# Designing a nanobody against a DUF1858 domain-containing protein

The surface this nanobody covers is mostly helical, with a hydrophobic patch bordered by lysines and aspartates. It belongs to the target, a DUF1858 domain-containing protein from Lactobacillaceae. All structures here are modeled, and every effect on binding is computed from them rather than measured.

Target sequence: MPTIDLDTPVHDLVAQQPAIVDVMVAMGLDGVTDPKLLNTVGRFMTLRKGAKMKHIAIADLVQQLQAAGFEVQND

Starting nanobody: EVQLVESGGGLVQPGGSLTLSCAASGFSISPFDMAWYRQAPGKKRELVAYIETDGDTDYMKSVKGRFTISRDNAKNSVYLQMNSLRAEDTAVYYCAAIDWARALSYWGQGTLVTVSS

In silico complex, binder last:
Amino acid sequence: MPTIDLDTPVHDLVAQQPAIVDVMVAMGLDGVTDPKLLNTVGRFMTLRKGAKMKHIAIADLVQQLQAAGFEVQND
Amino acid sequence: EVQLVESGGGLVQPGGSLTLSCAASGFSISPFDMAWYRQAPGKKRELVAYIETDGDTDYMKSVKGRFTISRDNAKNSVYLQMNSLRAEDTAVYYCAAIDWARALSYWGQGTLVTVSS
């Protein structure tokens, strides 16, 4: 089961775990699908920041990630 | 018409300071994250500083502690305070408005900053 860190820049996270893109799009974080944004803004953006932006509780984010087959390292 | 216009660039000595401004027209910056990018001759454009709609900021490693991004939604403007400037900071600086959720971005035309050696 792949393990992820909510504070890894999404640029690096997508490279390591490409399946995470489906979860991010489901959260409403469509910038992950734009290579120009991923390669620039994605170096600052994280799953924790995305959850904050979409007003998703961290517990709910973790549940979505676990349902998609990820283990969450830091929360 | 949507437009971002940067200003405040110029020639400055190493160790000096500059304040860049970016004024938006044709749209409100309030729902956008705002960013400064820079591009030095022969190099790729790189993200320098980022400020979210709620005021949270992030910076590239080489400028953290020297540069400060801020936004003033009432003036529809974004600023970059650049202190302790180095020759490596010489670049054209671009303002951008980013809607990560919708994968939208708008860009200015850039303002040149030259740090003399």

At the start, the binder's CDR3 loop sets Trp100 into the hydrophobic patch and forms backbone hydrogen bonds with target Asp30 and Gly31. In CDR2, Asp54 and Asp56 pair with target Lys52, and Asp58 with target Lys49. Binder Tyr37, Leu47 and Tyr50 together cover target Thr40, Val41 and Phe44.

Every replacement is in the binder. Each mutant is built from, and compared with, the best design so far, called the template.

1. Verdict on Tyr59Arg? Prediction: Detrimental. Binder Tyr59, in CDR2, only grazes target Phe44, and the mutant has no reliable modeled placement. So light a contact does not explain the loss, and the starting design remains the template.

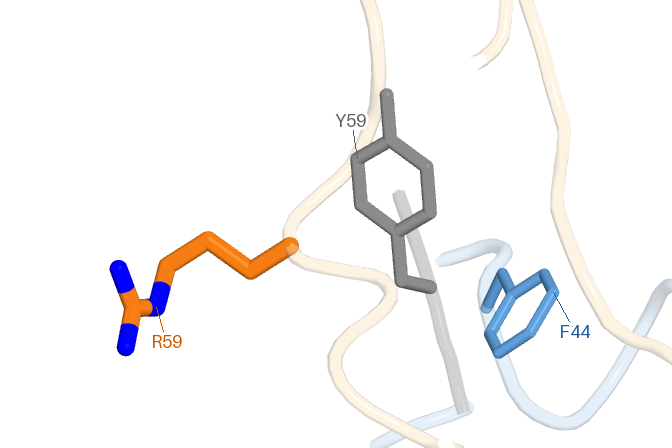
Tyr59Arg near target Phe44, overlaid on the template's pose, with the old side chain gray, the new one orange and the target blue. Here and below, any dashes link polar atoms that lie close in one sampled model; the description keeps to bonds found in a majority of the models.

2. Tighter or looser binding after Trp100His? Prediction: Much looser. Binder Trp100 lies against target Val10, Leu29, Gly31, Val32, Leu37, Leu38, Val41, Gly42, Met45 and Met53. With histidine, no convincing complex emerges. A smaller, more polar ring is probably a poor match for this greasy surface, and the template keeps tryptophan.

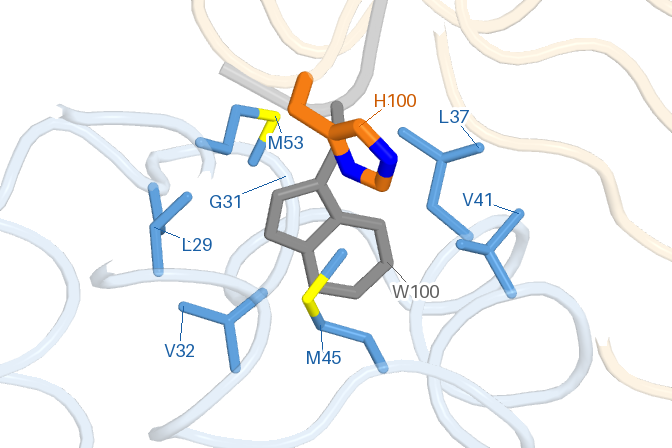
Trp100His among target Leu29, Val32, Leu37, Val41 and Met45.

3. Should Ile98Phe go into the affinity-maturation round? Prediction: No; it seems to undermine binding. Binder Ile98, in CDR3, rests on target Val41, while the mutant's placement is uncertain. Both side chains are hydrophobic, so the ring's bulk or shape is the likelier problem.

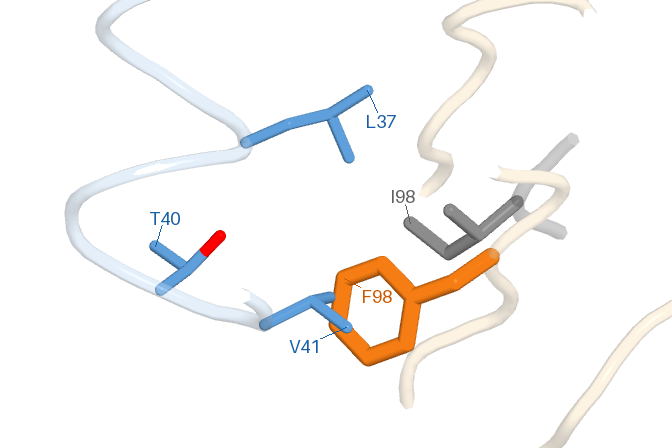
Ile98Phe beside target Leu37, Thr40 and Val41.

4. Do Glu52Tyr, Asp58Val and Ala103Gln together improve or worsen binding? Prediction: They worsen it. Binder Asp58 touches target Phe44 and forms a salt bridge with Lys49. Binder Glu52 brushes that lysine, and Ala103 skims the target around Asp30. The mutant cannot be placed reliably. Removing acids near a lysine may hurt, but no replacement can be blamed alone.

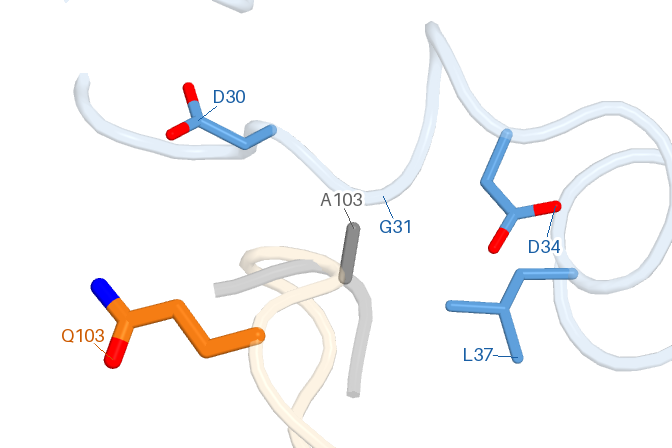
Ala103Gln, overlaid on the template's pose, near target Asp30, Gly31, Asp34 and Leu37.

5. How would Asp58Asn with Trp100Met change the interaction? Prediction: They would strengthen it. Binder Asn58 stays against target Phe44 but gives up the salt bridge to Lys49. Binder Met100 keeps the backbone hydrogen bond to target Gly31 and covers a smaller patch, including Val32, Leu37, Val41 and Met45. Binder Tyr50 also loses touch with target Phe44. These losses do not explain the gain, though flexible methionine may settle more easily than tryptophan. Both replacements enter the template.

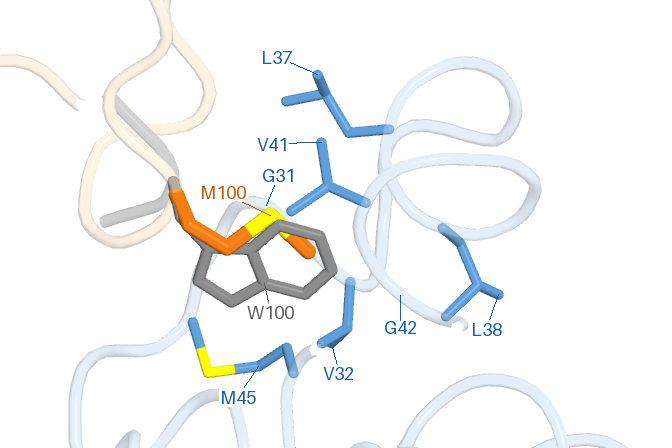
Trp100Met among target Gly31, Val32, Leu37, Val41 and Met45.

6. Verdict on Glu52Gln, Asn58Tyr and Ala101Phe? Prediction: Strongly detrimental. In the template, Glu52 now forms a salt bridge with target Lys49, Asn58 meets target Phe44, and the Ala101 backbone bonds to that of target Asp30. The mutant finds no dependable orientation. The lost charge, the added rings or both could be responsible.

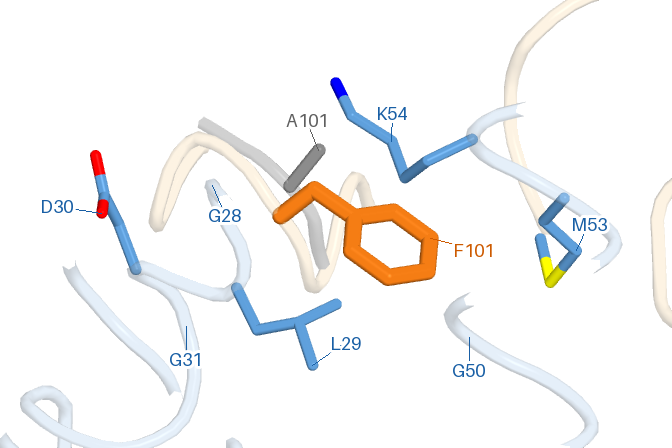
Ala101Phe near target Gly28, Asp30, Met53 and Lys54.

7. Tighter or looser binding after Ile98Trp? Prediction: Much looser. Binder Ile98 nestles against target Leu37 and Val41, and tryptophan leaves the complex ill-defined. Together with the phenylalanine result, this suggests that the space suits a compact aliphatic side chain better than an aromatic one.

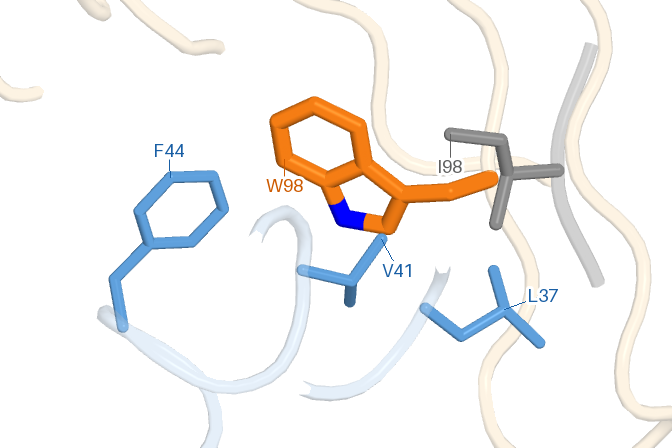
Ile98Trp beside target Leu37, Val41 and Phe44.

8. Should Asn58Met and Arg102Asn be carried forward? Prediction: No; they seem to undermine binding severely. Binder Asn58 leans on target Phe44, and binder Arg102 just reaches target Asp30. The mutant's contacts are too uncertain to read, so the cost cannot be divided between the replacements.

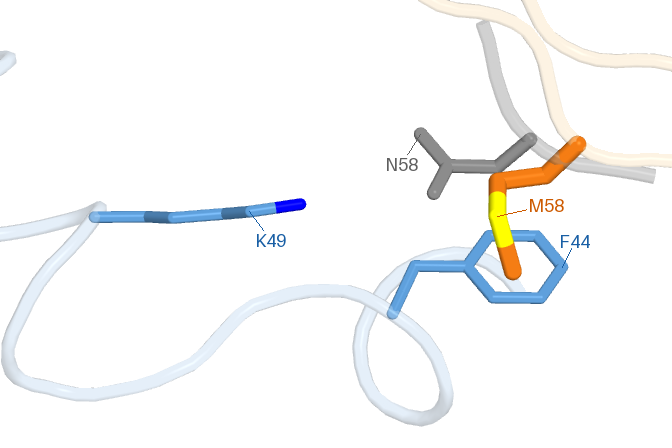
Asn58Met beside target Phe44 and Lys49.

9. Can you tell whether Phe32Tyr, Met100Phe and Ala103Gly improve or worsen binding? Prediction: They improve it. Binder Phe100 retains methionine's contacts, including the backbone bond to target Gly31, and adds target Leu29 and Gly42. Binder position 32, in CDR1, has no lasting target contact before or after, while Gly103 only skims target Asp30, where alanine sits snugly. A flat, nonpolar ring plausibly suits the patch, but the gain belongs to the set, and all three join the template.

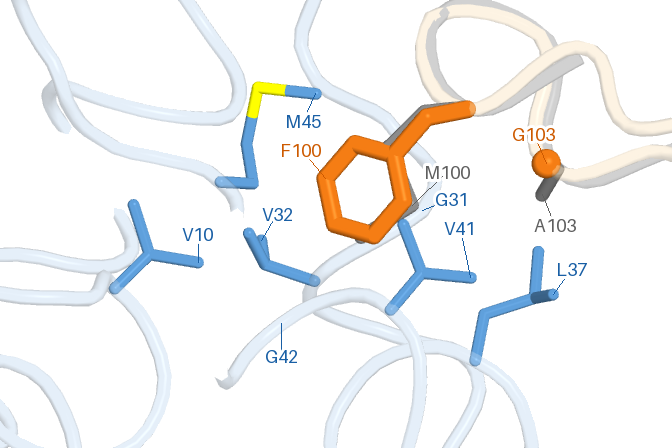
Met100Phe and Ala103Gly with target Val10, Gly31, Val32, Leu37, Val41 and Met45.

10. How would Ala101His change the interaction? Prediction: It would weaken it. Histidine preserves alanine's backbone bond to target Asp30, adds a hydrogen bond to the backbone of target Gly28, and presses on target Met53 and Lys54. Extra contacts need not mean a better design: crowding, or the cost of burying a polar ring, may outweigh them.

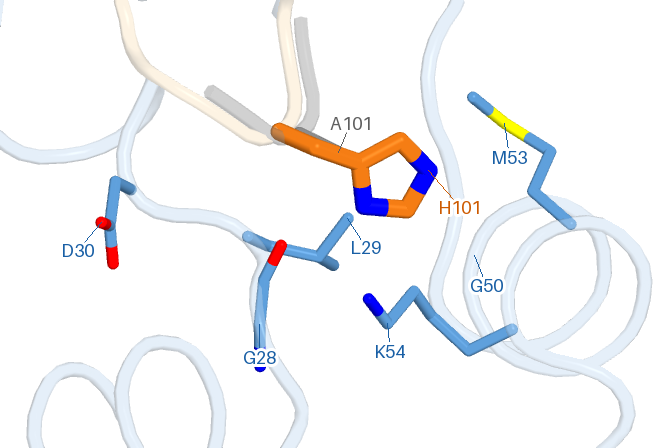
Ala101His near target Gly28, Asp30, Met53 and Lys54.

11. Verdict on Phe100Val? Prediction: Strongly detrimental. Binder Phe100 spans the target patch that includes Val32, Leu37, Val41 and Met45, whereas valine yields no trustworthy complex. Hydrophobicity alone appears insufficient, probably because this short, branched side chain cannot reach across the patch.

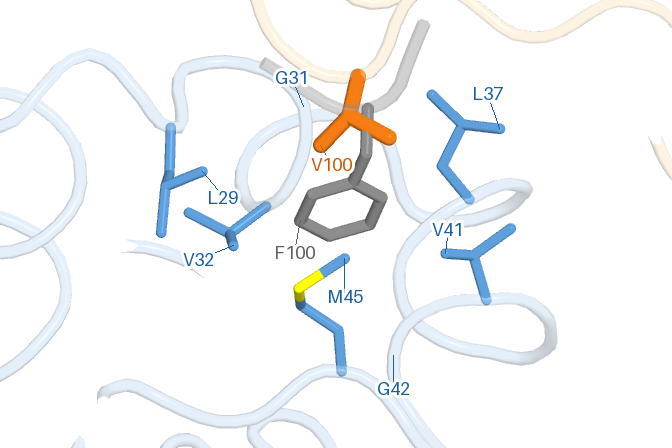
Phe100Val among target Leu29, Val32, Leu37, Val41 and Met45.

12. Tighter or looser binding after Arg102Leu? Prediction: Looser. Either side chain makes only glancing contact with target Asp30, so packing does not account for the difference. Arginine may offer longer-range attraction to that acid, or simply tolerate water better than leucine. It stays in the template.

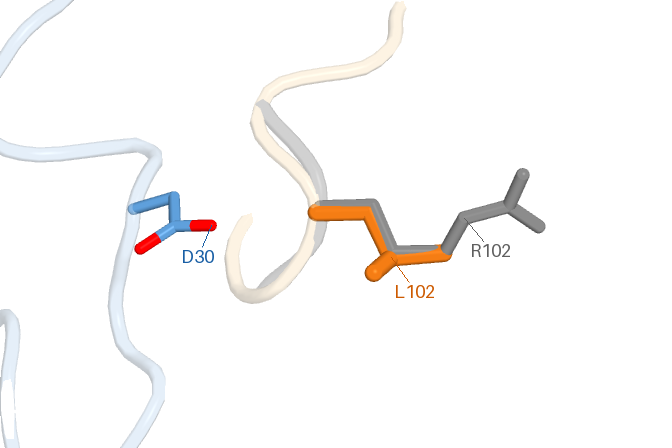
Arg102Leu beside target Asp30.

13. Should Asn58Met and Ala101Asn go into the affinity-maturation round? Prediction: No; they seem to weaken binding greatly. Binder Met58 still meets target Phe44. Binder Asn101 keeps the backbone bond to target Asp30 and gains contact with Met53 and Lys54. The contacts show no clear cause, although histidine at 101 reaches the same pair and also fares poorly. Asn58Met could contribute too.

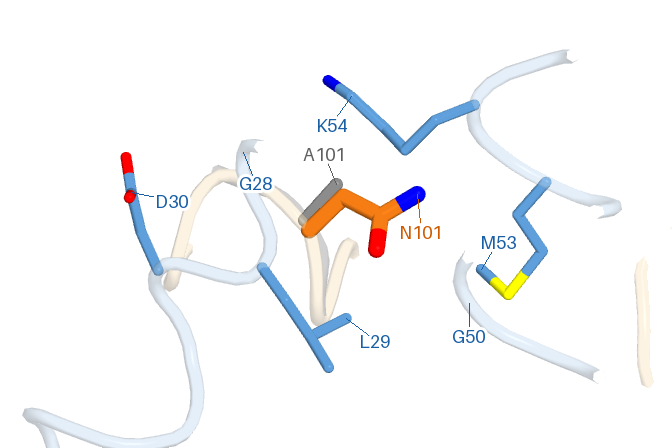
Ala101Asn near target Gly28, Asp30, Met53 and Lys54.

14. Does Gly103Ala improve or worsen binding? Prediction: It improves it. Glycine lightly brushes target Asp30, Gly31, Asp34 and Leu37, while alanine sits against Asp30. Its methyl group probably adds packing and may steady CDR3. The template takes back this original residue, which suggests that mutant 9 gains in spite of its glycine.

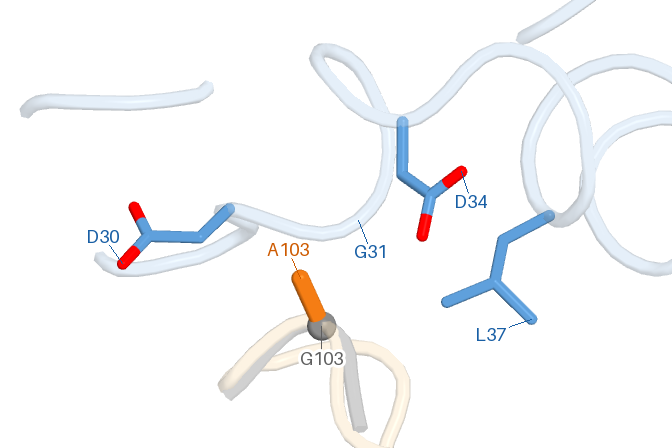
Gly103Ala near target Asp30, Gly31, Asp34 and Leu37.

15. How would Asp33Val with Glu52Arg change the interaction? Prediction: They would weaken it sharply. Binder Asp33, in CDR1, hardly reaches target Met53, but binder Glu52 lies along target Lys49 and forms a salt bridge with it. The mutant has no clear bound arrangement. Repulsion between arginine and lysine is a reasonable explanation, though the valine may share the blame.

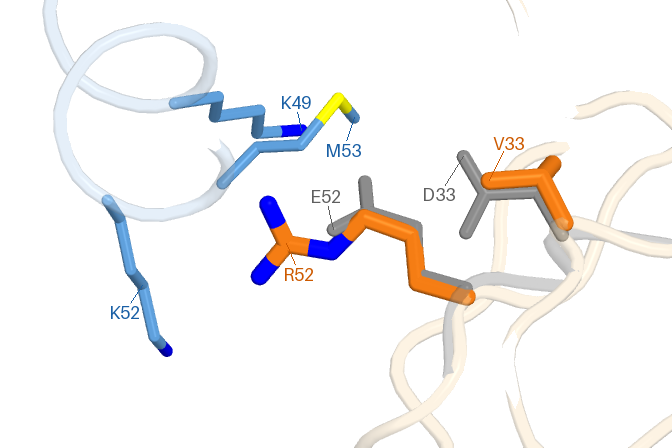
Glu52Arg and Asp33Val, overlaid on the template's pose, near target Lys49, Lys52 and Met53.

16. Verdict on Ala101Gly with Ser105Ala? Prediction: Neutral. Binder Gly101 keeps the bond to target Asp30, which needs no side chain, but loses alanine's contact with target Met53. Binder Ala105 grazes target Leu37, whereas serine has no stable contact. Elsewhere, binder Phe100 picks up target Leu29 and binder Ile98 lets go of target Leu37. These small shifts may cancel, and the template is unchanged.

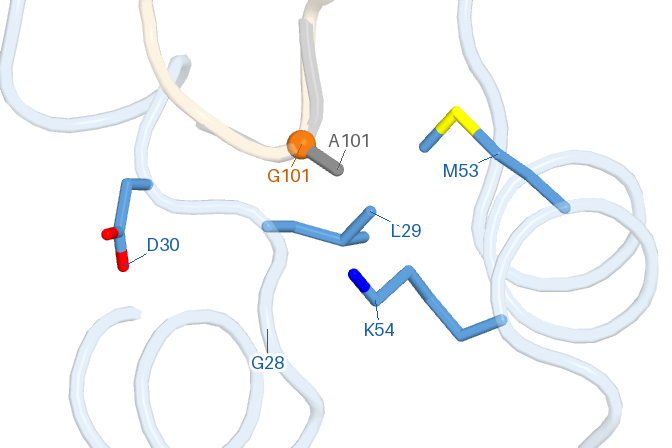
Ala101Gly near target Gly28, Leu29, Asp30, Met53 and Lys54.

17. Tighter or looser binding after Glu52Leu and Phe100Thr? Prediction: Much looser. Leucine cannot reproduce the salt bridge to target Lys49, and small, polar threonine is unlikely to cover the hydrophobic patch as phenylalanine does. No reliable complex is found, and either loss could matter.

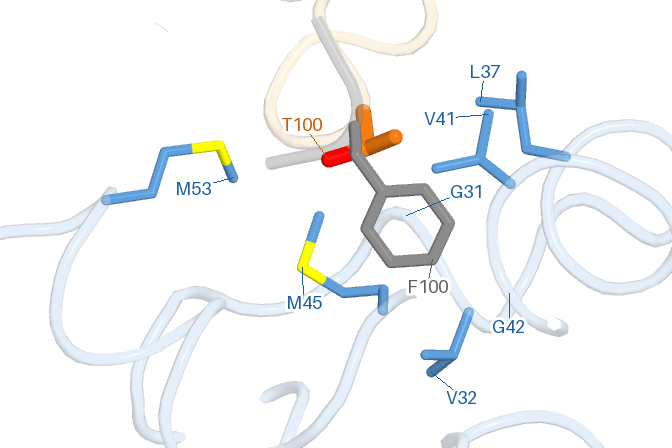
Phe100Thr among target Val32, Leu37, Val41, Met45 and Met53.

18. Should Asn58Arg, Phe100His and Ala101Leu be carried forward? Prediction: No; they seem to undermine binding badly. The template residues contact target Phe44, the hydrophobic patch, and target Asp30 and Met53, respectively; where their replacements sit is uncertain. Positive charge near target Lys49, polarity in the patch and bulk at binder position 101 are all plausible causes.

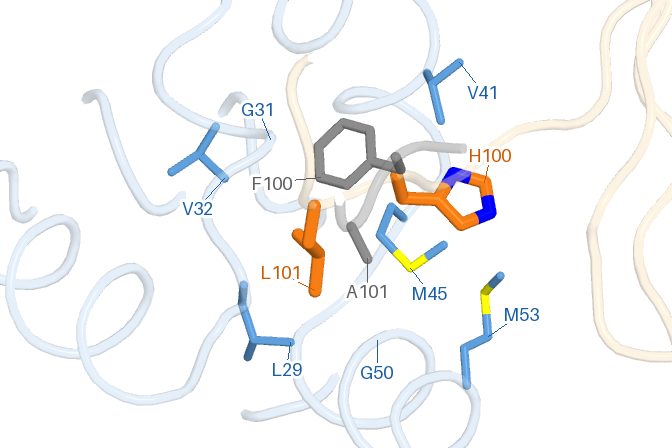
Phe100His and Ala101Leu with target Leu29, Val32, Val41, Met45 and Met53.

The best design overall is mutant 14, which is predicted to bind far better than the start. It carries Phe32Tyr, Asp58Asn and Trp100Phe, and its interface is modeled with confidence.

Final nanobody: EVQLVESGGGLVQPGGSLTLSCAASGFSISPYDMAWYRQAPGKKRELVAYIETDGDTNYMKSVKGRFTISRDNAKNSVYLQMNSLRAEDTAVYYCAAIDFARALSYWGQGTLVTVSS

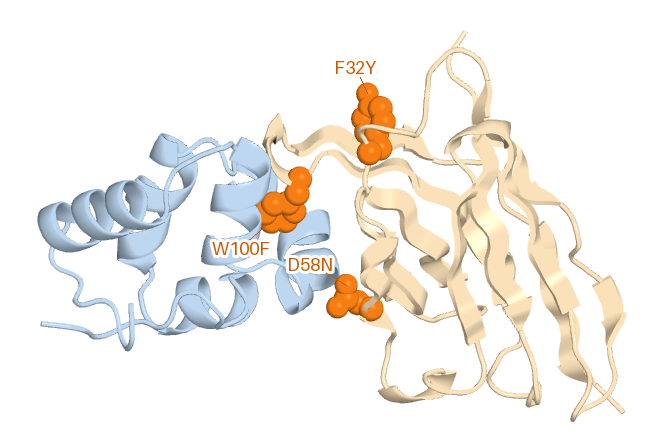
The final complex, with the target pale blue, the binder pale orange and the side chains that differ from the start as orange spheres.

What does this target want from a binder? The predictions favor a sizable hydrophobic side chain at binder position 100, where phenylalanine covers target Val10, Gly31, Val32, Leu37, Val41, Gly42 and Met45. Compact Ile98 supports it against target Leu37 and Val41. The backbones of binder residues 100 and 101 bond to target Gly31 and Asp30. Along this loop, the favored choices are alanine or glycine at 101, arginine at 102 and alanine at 103.

Around the patch, the favored design pairs binder Glu52 with target Lys49 and binder Asp54 with target Lys52, and rests Asn58 on target Phe44, although none of these positions is varied alone. Binder Tyr37, Leu47 and Tyr50, never replaced, cover target Thr40, Phe44 and Val41.

The predictions disfavor short or polar side chains at binder position 100, aromatic rings at 98 and larger residues at 101. Less certainly, because the evidence comes from combined replacements, they also disfavor losing the acid at 52 or putting hydrophobic or positive side chains at 58.